# Substitutions in a minibinder against a GntR family regulator

An arginine projects from a helix of the target, one turn away from a phenylalanine, placing a positive charge beside an aromatic surface. The target is a GntR family transcriptional regulator from Alphaproteobacteria, and the binder is a helical miniprotein of 66 residues. All structures and effects on binding described here are computed, and none is measured.

Target sequence: MTKSSARTGGTLAKQVESQIEQDIVEGVFLPGDRLDEEELAARLNTSRTPIREALRTLASIGLVAVRPRSGATVSRPTMSEVIDLFEVVAEMEAFAARLAATRATDAELRTVAEMHDACEREAGTGDAQRYFDANGHFHRSIWEGAHNPMLVEQIRIVDRRVSPYRRQITFHPGRQSSSQTEHRQIADALAARDAEAAAEAMRDHVMILSDDALQLSRHLRL

Starting binder: GLEEEEELFQKAKKTKDIKALEELYEQLKALAIFYILLGFDDGEIYKEIKAKIKEVRKVLEELKAQ

A model of the two together, with the target as the first chain:
């Protein structure tokens, strides 16, 4: 239970969009799964119109593929495409960290430190979902400190596309502890207002997730 | 295949260990996703993973409804 869905407020279609996206991110719907409008409407206790609107929005950001006669499915990227997404996310978040080092207010940097503290509290508790949510808040606090709304808009789009895969990596044993070491490097660079160190620490942090995805595939004996 | 996952499932089911079942559920979903990304979702092991996901989810729902 996060505050994100309650804070979105707005149209029924936006609420439905958030619920479907959450199911995709959490793996209730797996890549390639069909997204049947009637089943979704029944499950979410709504009509098909807001379902169709939500699916169109999710398709526009690449989480869903819509076909005129077959309806919608969850997007099914290859491993190579997921790695490419991580590369894009890494560079965009590095840029946000660089900007935040110089543009964030002291109050905003205190918020980043608070979000880092929250991640530390959740790490190792055995509740990977709470850690994943706290991790998201930490990253978003840095994006907001960049004071570049065009960049933030683009990061949100690619972050949403990569989130199902980032979540699975985050849930892997040992990843949370390693992430906290990486987060500390980012937070320290921001506190020092060292723009290049912040960018490099963030880039490295996100790129490690790509490497972890590859190593996980080897351990699955595929 | 899924010998370790089956042992974990049966143990957690017998002891009604909801936390262990939730952890297994997440592990199985991760496994399914990586099989899909690597293009290995057309074999018998993947079919077993999908079936086990459904079994674990069903048991979780039953235990949480009690």
């Amino acid at each position: 239970m996060t505050k994100s869905s309650a804070r979105t407020g707005g149209t029924l279609a936006k609420q439905v969009e958030s619920q479907i996206e959450q199911d995709i991110v959490e793996g209730v719907f797996l890549p390639g799964d069909r997204l049947d409008e009637e089943e979704l409407a029944a499950r979410l206790n709504t009509s098909r119109t807001p379902i169709r609107e939500a699916l169109r929005t999710l398709a526009s950001i690449g989480l869903v593929a819509v076909r005129p006669r077959s309806g919608a499915t969850v997007s099914r990227p290859t491993m190579s495409e997921v790695i490419d997404l991580f590369e894009v996310v890494a560079e965009m978040e590095a840029f946000a960290a660089r900007l935040a080092a110089t543009r964030a207010t002291d109050a905003e940097l205190r918020t980043v430190a608070e979000m880092h503290d929250a991640c530390e509290r959740e790490a190792g508790t055995g509740d990977a979902q709470r850690y994943f949510d706290a991790n998201g808040h930490f990253h978003r606090s840095i994006w907001e400190g960049a004071h570049n709304p065009m960049l933030v808009e683009q990061i949100r789009i690619v972050d949403r596309r990569v989130s199902p895969y980032r979540r699975q990596i985050t849930f892997h044993p040992g990843r949370q502890s390693s992430s906290q070491t990486e987060h500390r490097q980012i937070a320290d660079a921001l506190a020092a207002r060292d723009a290049e160190a912040a960018a490099e620490a963030m880039r490295d942090h996100v790129m490690i997730l790509s490497d972890d995805a590859l190593q996980l595939s080897r351990h699955l004996r595929l | 295949g899924l010998e370790e996952e089956e042992e974990l499932f049966q143990k957690a089911k017998k002891t009604k260990d909801i936390k262990a079942l939730e952890e297994l559920y997440e592990q199985l979903k991760a496994l399914a996703i990586f099989y899909i990304l690597l293009g290995f979702d057309d074999g018998e092991i993947y079919k077993e993973i999908k079936a086990k996901i459904k079994e674990v989810r069903k048991v979780l729902e039953e235990l949480k409804a009690q």

The binder's second helix supplies most of the starting interface, with additions from the following loop and third helix. Each variant is compared with the template, meaning the best design up to that point.

## The second helix and adjoining loop

F34S leaves predicted affinity about the same, and the template is kept. In the second helix, binder Phe34 rests against target Met79, Ala213, Leu216 and Leu220. Serine gives up this nonpolar patch and hydrogen-bonds to target Gln168. New contacts elsewhere may compensate, including a salt bridge from binder Glu5 to target Arg221.

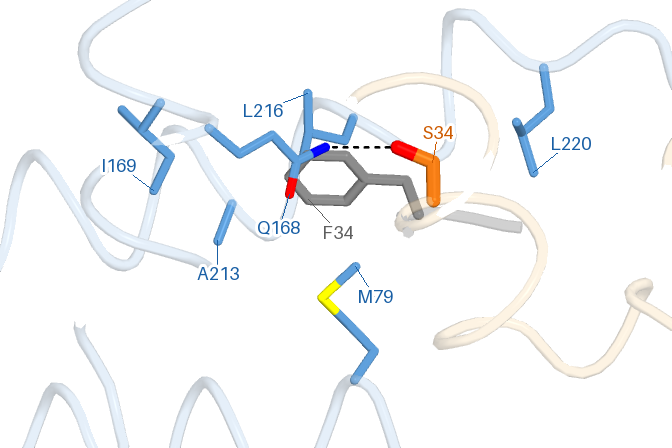
F34S, with the old side chain in gray, the new one in orange and target residues, including Met79, Gln168, Leu216 and Leu220, in blue. Each close-up shows one of several predicted models, with close polar atoms joined by dashes; the text follows the consensus of the predictions, so the two can differ.

With I36N+R57K, predicted affinity is lower. Binder Ile36 lies against target Pro31 and Arg76, with a backbone hydrogen bond to the latter. Asparagine retains Pro31 and bonds to its backbone but loses Arg76. Binder position 57, in the third helix, only grazes target Val28 either way. A polar amide may suit the proline surface poorly, though neither substitution is isolated.

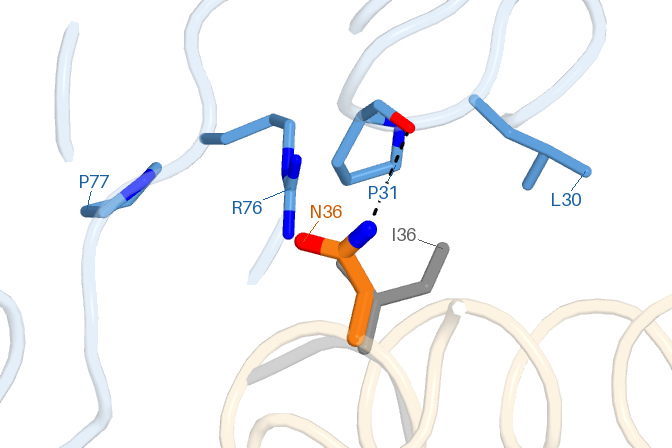
I36N beside target Leu30, Pro31, Arg76 and Pro77.

Y25V+E26R comes out far behind in the prediction and yields no reliable model of the complex. In the template, binder Glu26 forms a salt bridge with target Arg167 and leans on target Phe171, whereas binder Tyr25 merely brushes target Val28. Repulsion between two arginines is a plausible cause, although the valine may contribute.

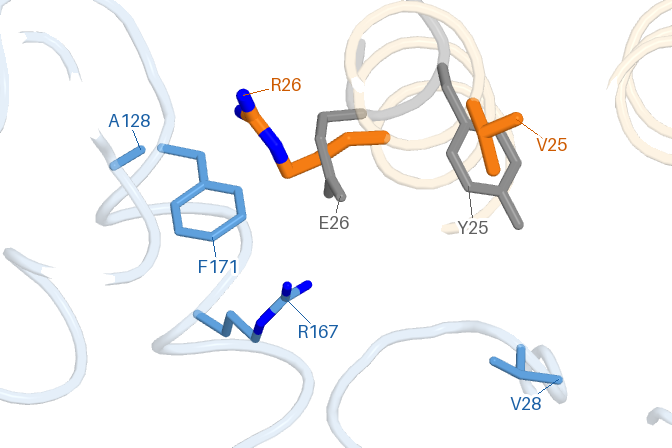
Y25V+E26R with target Val28, Arg167 and Phe171.

D41V+R57K is expected to reduce affinity sharply, and its placement on the target is uncertain. Binder Asp41, in the loop after the second helix, pairs with target Arg76 in the template. Valine cannot supply that charge, which may matter more than the conservative exchange at binder position 57.

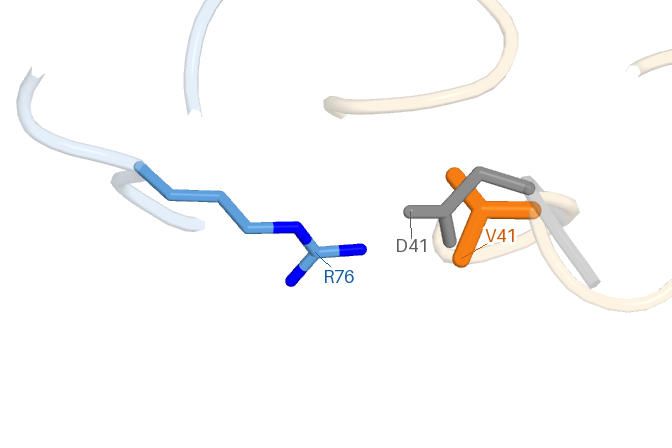
D41V laid onto the earlier design's pose, beside target Arg76.

E26L alone is predicted to destabilize the complex severely, with no dependable binding geometry. Leucine could in principle cover target Phe171, but it cannot pair with target Arg167. Removing the binder's carboxylate therefore appears damaging even without a charge reversal.

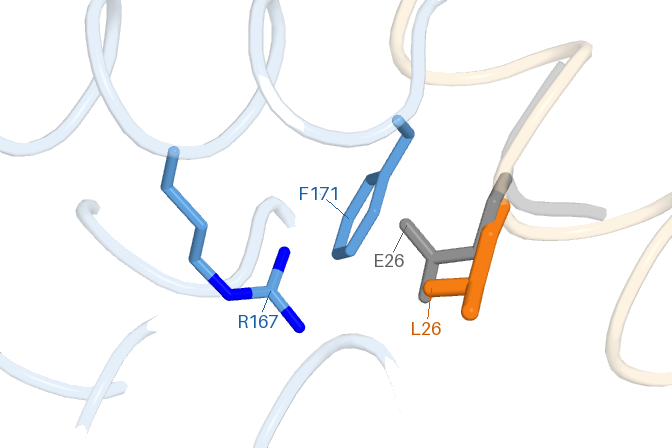
E26L beside target Arg167 and Phe171.

## The target's proline loop and C-terminal segment

L31M+I36T outperforms the template in silico and replaces it. Binder Met31 touches target Leu220 more lightly than leucine does, while binder Thr36 keeps target Pro31 but lacks the contacts with target Arg76 in this model. Binder Phe34 gains target Ser217, and binder Leu37 loses target Val82. Threonine preserves isoleucine's branched shape in a smaller side chain, but the contacts do not readily explain the gain.

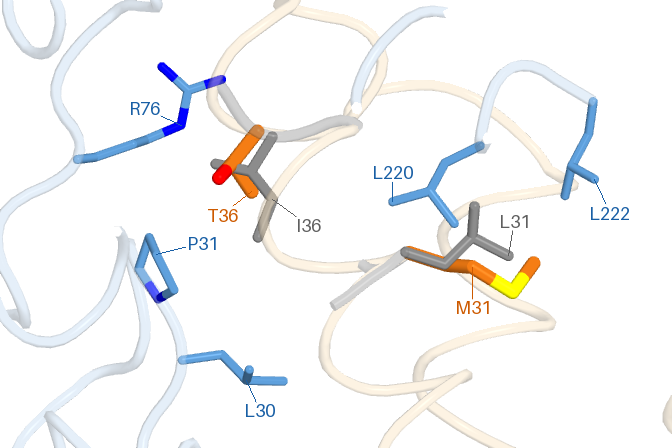
L31M+I36T with target Pro31, Arg76, Leu220 and Leu222.

Predicted affinity is higher for Q27L+F40L, and both substitutions are carried forward. Binder Leu27 just reaches target Leu220, where glutamine has no persistent partner. Loop position 40 of the binder makes no lasting contact before or after. Leucine's preference for helices could help at position 27, but the interface offers little explanation.

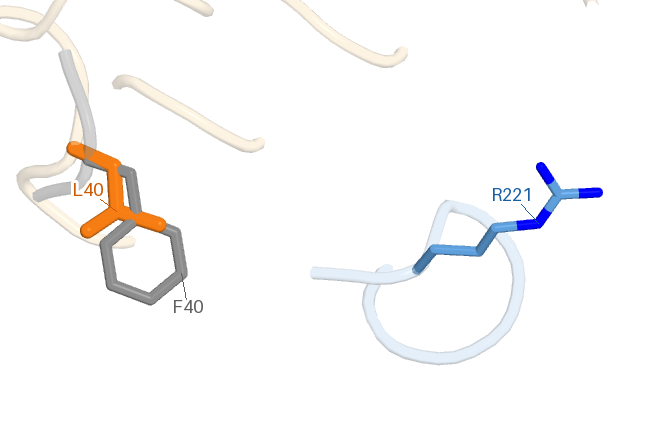
F40L near target Arg221.

M31Y+T36I underperforms in silico. Binder Tyr31 settles against target Leu220, which methionine only skims, and binder Ile36 recovers its packing and backbone hydrogen bond with target Arg76. Nearby, binder Ile33 loses target Pro31. Added contact at the substituted positions thus does not ensure a better prediction, and this pair alone cannot show which change is responsible.

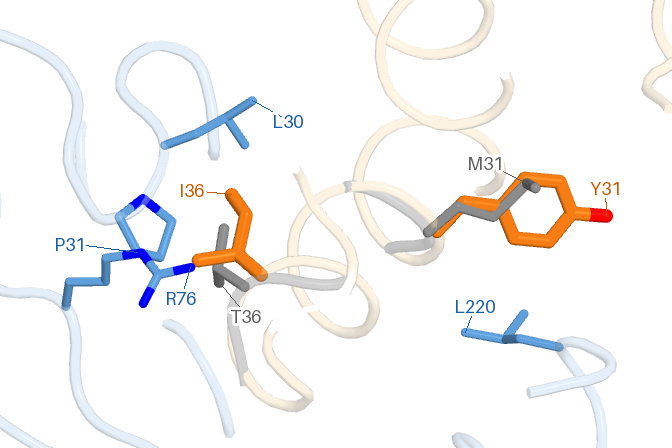
M31Y+T36I with target Leu30, Pro31, Arg76 and Leu220.

## Along the contact face of the second helix

E26Q is expected to reduce affinity greatly. Binder Gln26 still lies on target Phe171 and hydrogen-bonds to target Arg167, but the salt bridge is gone. Because glutamine closely matches glutamate in size and shape, the comparison points to the negative charge as the important feature.

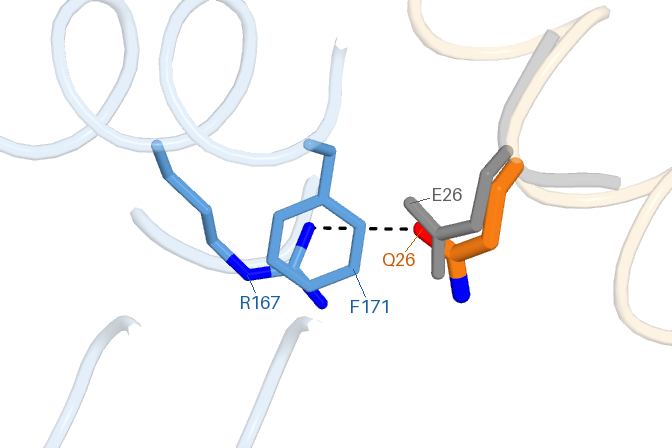
E26Q beside target Arg167 and Phe171.

For K29N+A30Y, predicted affinity is much lower. Binder Lys29 hydrogen-bonds to the backbone of the target's own Glu26, despite sitting near the like charge of target Arg167. The shorter asparagine keeps only the contact with target Gly27. Binder Tyr30 reaches target His172, Leu216 and His219, while binder Leu37 loses target Pro77. Either the missing bond or displacement by the bulky ring could be responsible.

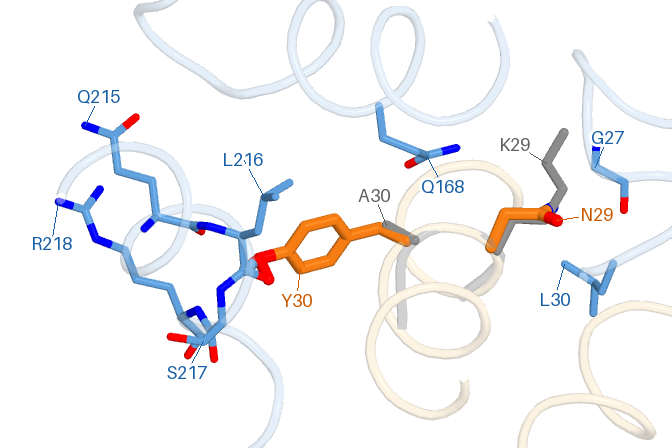
K29N+A30Y with target Gly27, Leu30, Gln168 and Leu216.

E23Y+T36I comes out behind in the prediction. Binder Tyr23 reaches target Phe171 from a previously unengaged position, and binder Ile36 adds packing against target Arg76, while binder Phe34 loses target Ser217. The return to isoleucine is shared with M31Y+T36I, which casts suspicion on it without clearing Tyr23.

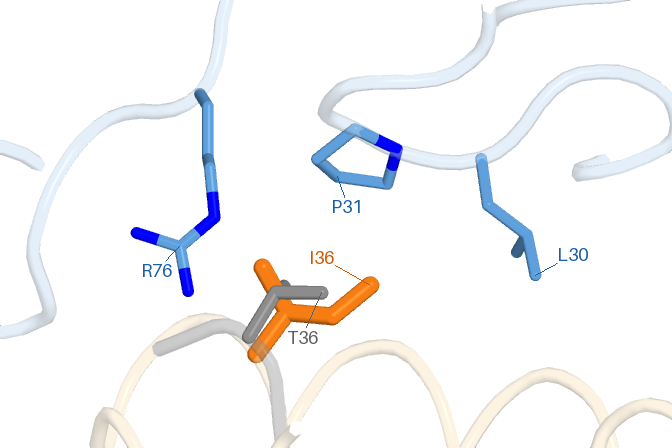
T36I beside target Leu30, Pro31 and Arg76.

M31Y by itself is about level with the template in silico, so methionine stays. The binder's tyrosine makes fuller contact with target Leu220 for no evident benefit. This implicates T36I in the decline of M31Y+T36I and suggests that threonine is preferred at binder position 36, although isoleucine touches more of the target.

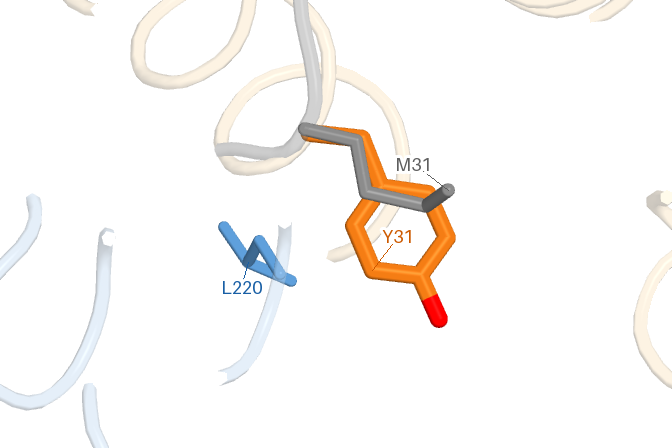
M31Y beside target Leu220.

## The edges of the interface

L38D is predicted to stabilize the complex and joins the template. Near the end of the second helix, binder Leu38 rests on target Leu222. Aspartate instead hydrogen-bonds to target Ser217 and forms a salt bridge with target Arg221. Binder Tyr35 also engages Arg221 and the backbone of Leu222, while binder Leu2 packs against Leu222. The carboxylate appears to exploit polar partners that leucine cannot satisfy.

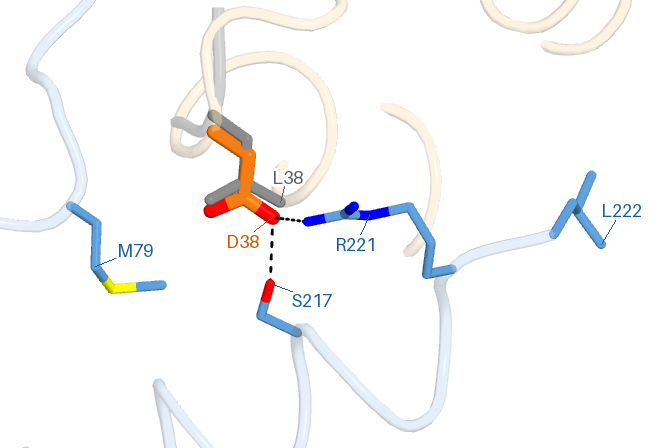
L38D with target Met79, Ser217, Arg221 and Leu222.

Y25M makes little difference to predicted affinity and is not retained. Binder Tyr25 has only a glancing contact with target Val28, and methionine has no regular partner, consistent with a peripheral position. Binder Lys29 is no longer close to target Arg167, but separating these like charges brings no net gain.

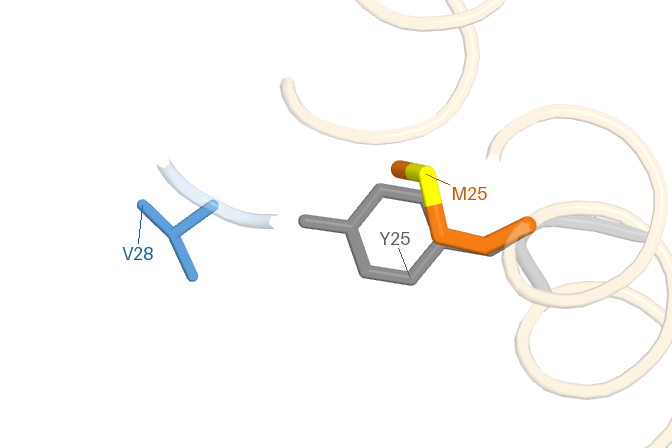
Y25M near target Val28.

G1N+E26L underperforms by a wide margin in silico. Binder Leu26 covers target Phe171 but forfeits the salt bridge with target Arg167, and binder Ile33 and Phe34 lose target Pro31 and Met79, respectively. The binder's first residue gives up only a faint contact with target Leu222. Given the earlier result for E26L alone, the missing charge is the likelier cause.

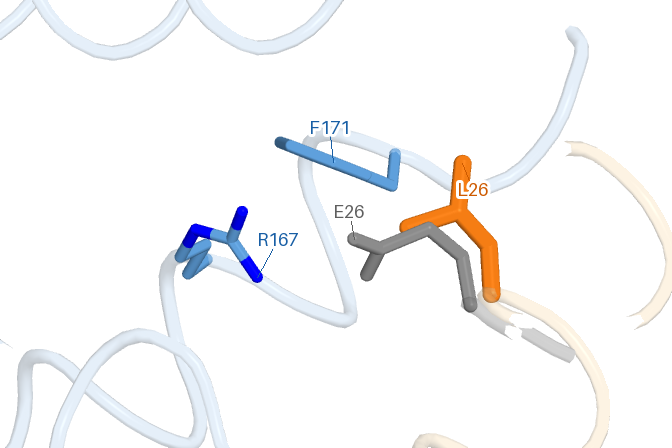
E26L with target Arg167 and Phe171.

T36N+R57K is predicted to destabilize the complex strongly. In the current template, binder Thr36 contacts target Pro31 and makes a backbone hydrogen bond to target Arg76, while binder Arg57 bonds to the backbone of target Val28. Neither replacement holds a steady contact, and binder Asp38 loses its salt bridge with target Arg221. The binder seems to shift, but the two substitutions cannot be separated.

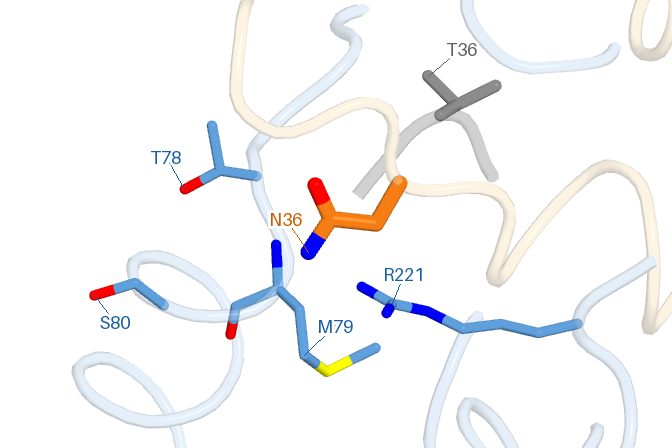
T36N, with the old binder laid onto the new pose, near target Thr78, Met79, Ser80 and Arg221.

Predicted affinity is lower with I33F+D41P. Binder Ile33 sits among target Leu30, Pro31, Tyr165 and Gln168, and phenylalanine extends this footprint to target Gly27 and Pro164. Binder Pro41, however, cannot maintain the salt bridge with target Arg76, and binder Tyr35 and Asp38 lose hydrogen bonds near the target's C terminus. The lost charge, the larger ring or both may account for the decline.

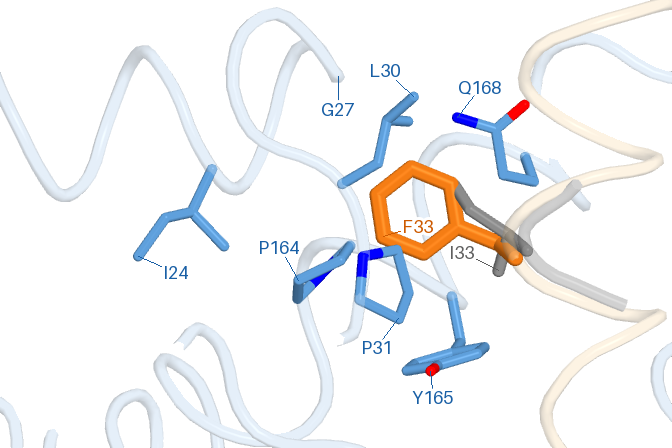
I33F among target Gly27, Leu30, Pro31, Pro164, Tyr165 and Gln168.

Y25F+A32R falls far behind in the prediction. Binder Phe25 loses a marginal contact with target Val28. Binder Arg32 keeps alanine's contact with target Leu30, bonds to the backbone of target Pro31 and pairs with target Asp33, while binder Lys50 loses both Leu30 and Asp33. Since position 25 tolerates methionine, the likelier explanation is that arginine crowds out an existing partner.

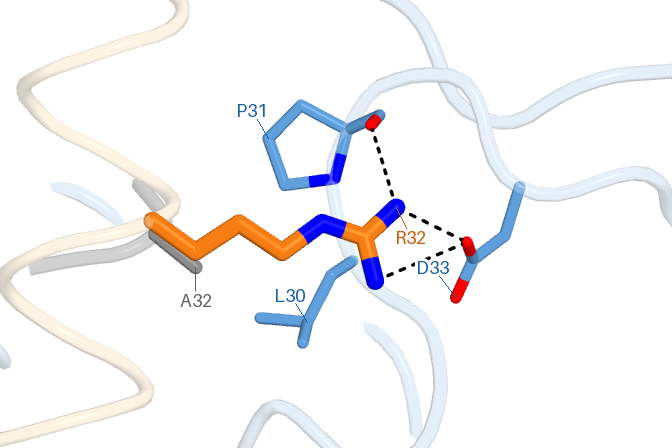
A32R beside target Leu30, Pro31 and Asp33.

## The assembled interface

The best design carries Q27L+L31M+I36T+L38D+F40L. Its predicted affinity is much higher than that of the starting binder, and its interface is modelled with confidence.

Final binder: GLEEEEELFQKAKKTKDIKALEELYELLKAMAIFYTLDGLDDGEIYKEIKAKIKEVRKVLEELKAQ

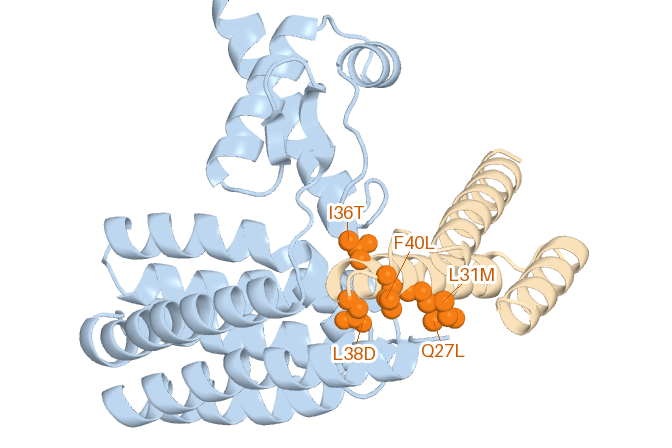
The whole final complex, with the target in pale blue, the binder in pale orange and side chains that differ from the start as orange spheres.

The predictions favor a nonpolar helical face flanked by acidic side chains that meet the target's arginines. The clearest preference is for binder Glu26 opposite target Arg167, where even glutamine is a poor substitute. Binder Asp38 is favored over leucine beside target Ser217 and Arg221. The salt bridges from binder Asp41 to target Arg76 and from binder Lys50 to target Asp33 also appear worth keeping, although that evidence comes from paired substitutions.

Between these charges, binder Ile33, Phe34 and Leu37 provide the main modelled packing, and Leu37 adds a backbone hydrogen bond to target Met79. Position 34 nevertheless tolerates serine in the starting design, and binder positions 25 and 31 also allow some variation. A small, branched threonine seems to suit binder position 36 against target Pro31.

The predictions disfavor removing the charge at binder position 26. With less certainty about the cause, they also disfavor variants that place bulky residues at binder Ala30 or Ala32, or combine Asn36 with Lys57. Larger side chains often add contacts on this surface without raising predicted affinity, so each is best judged together with the interactions it displaces.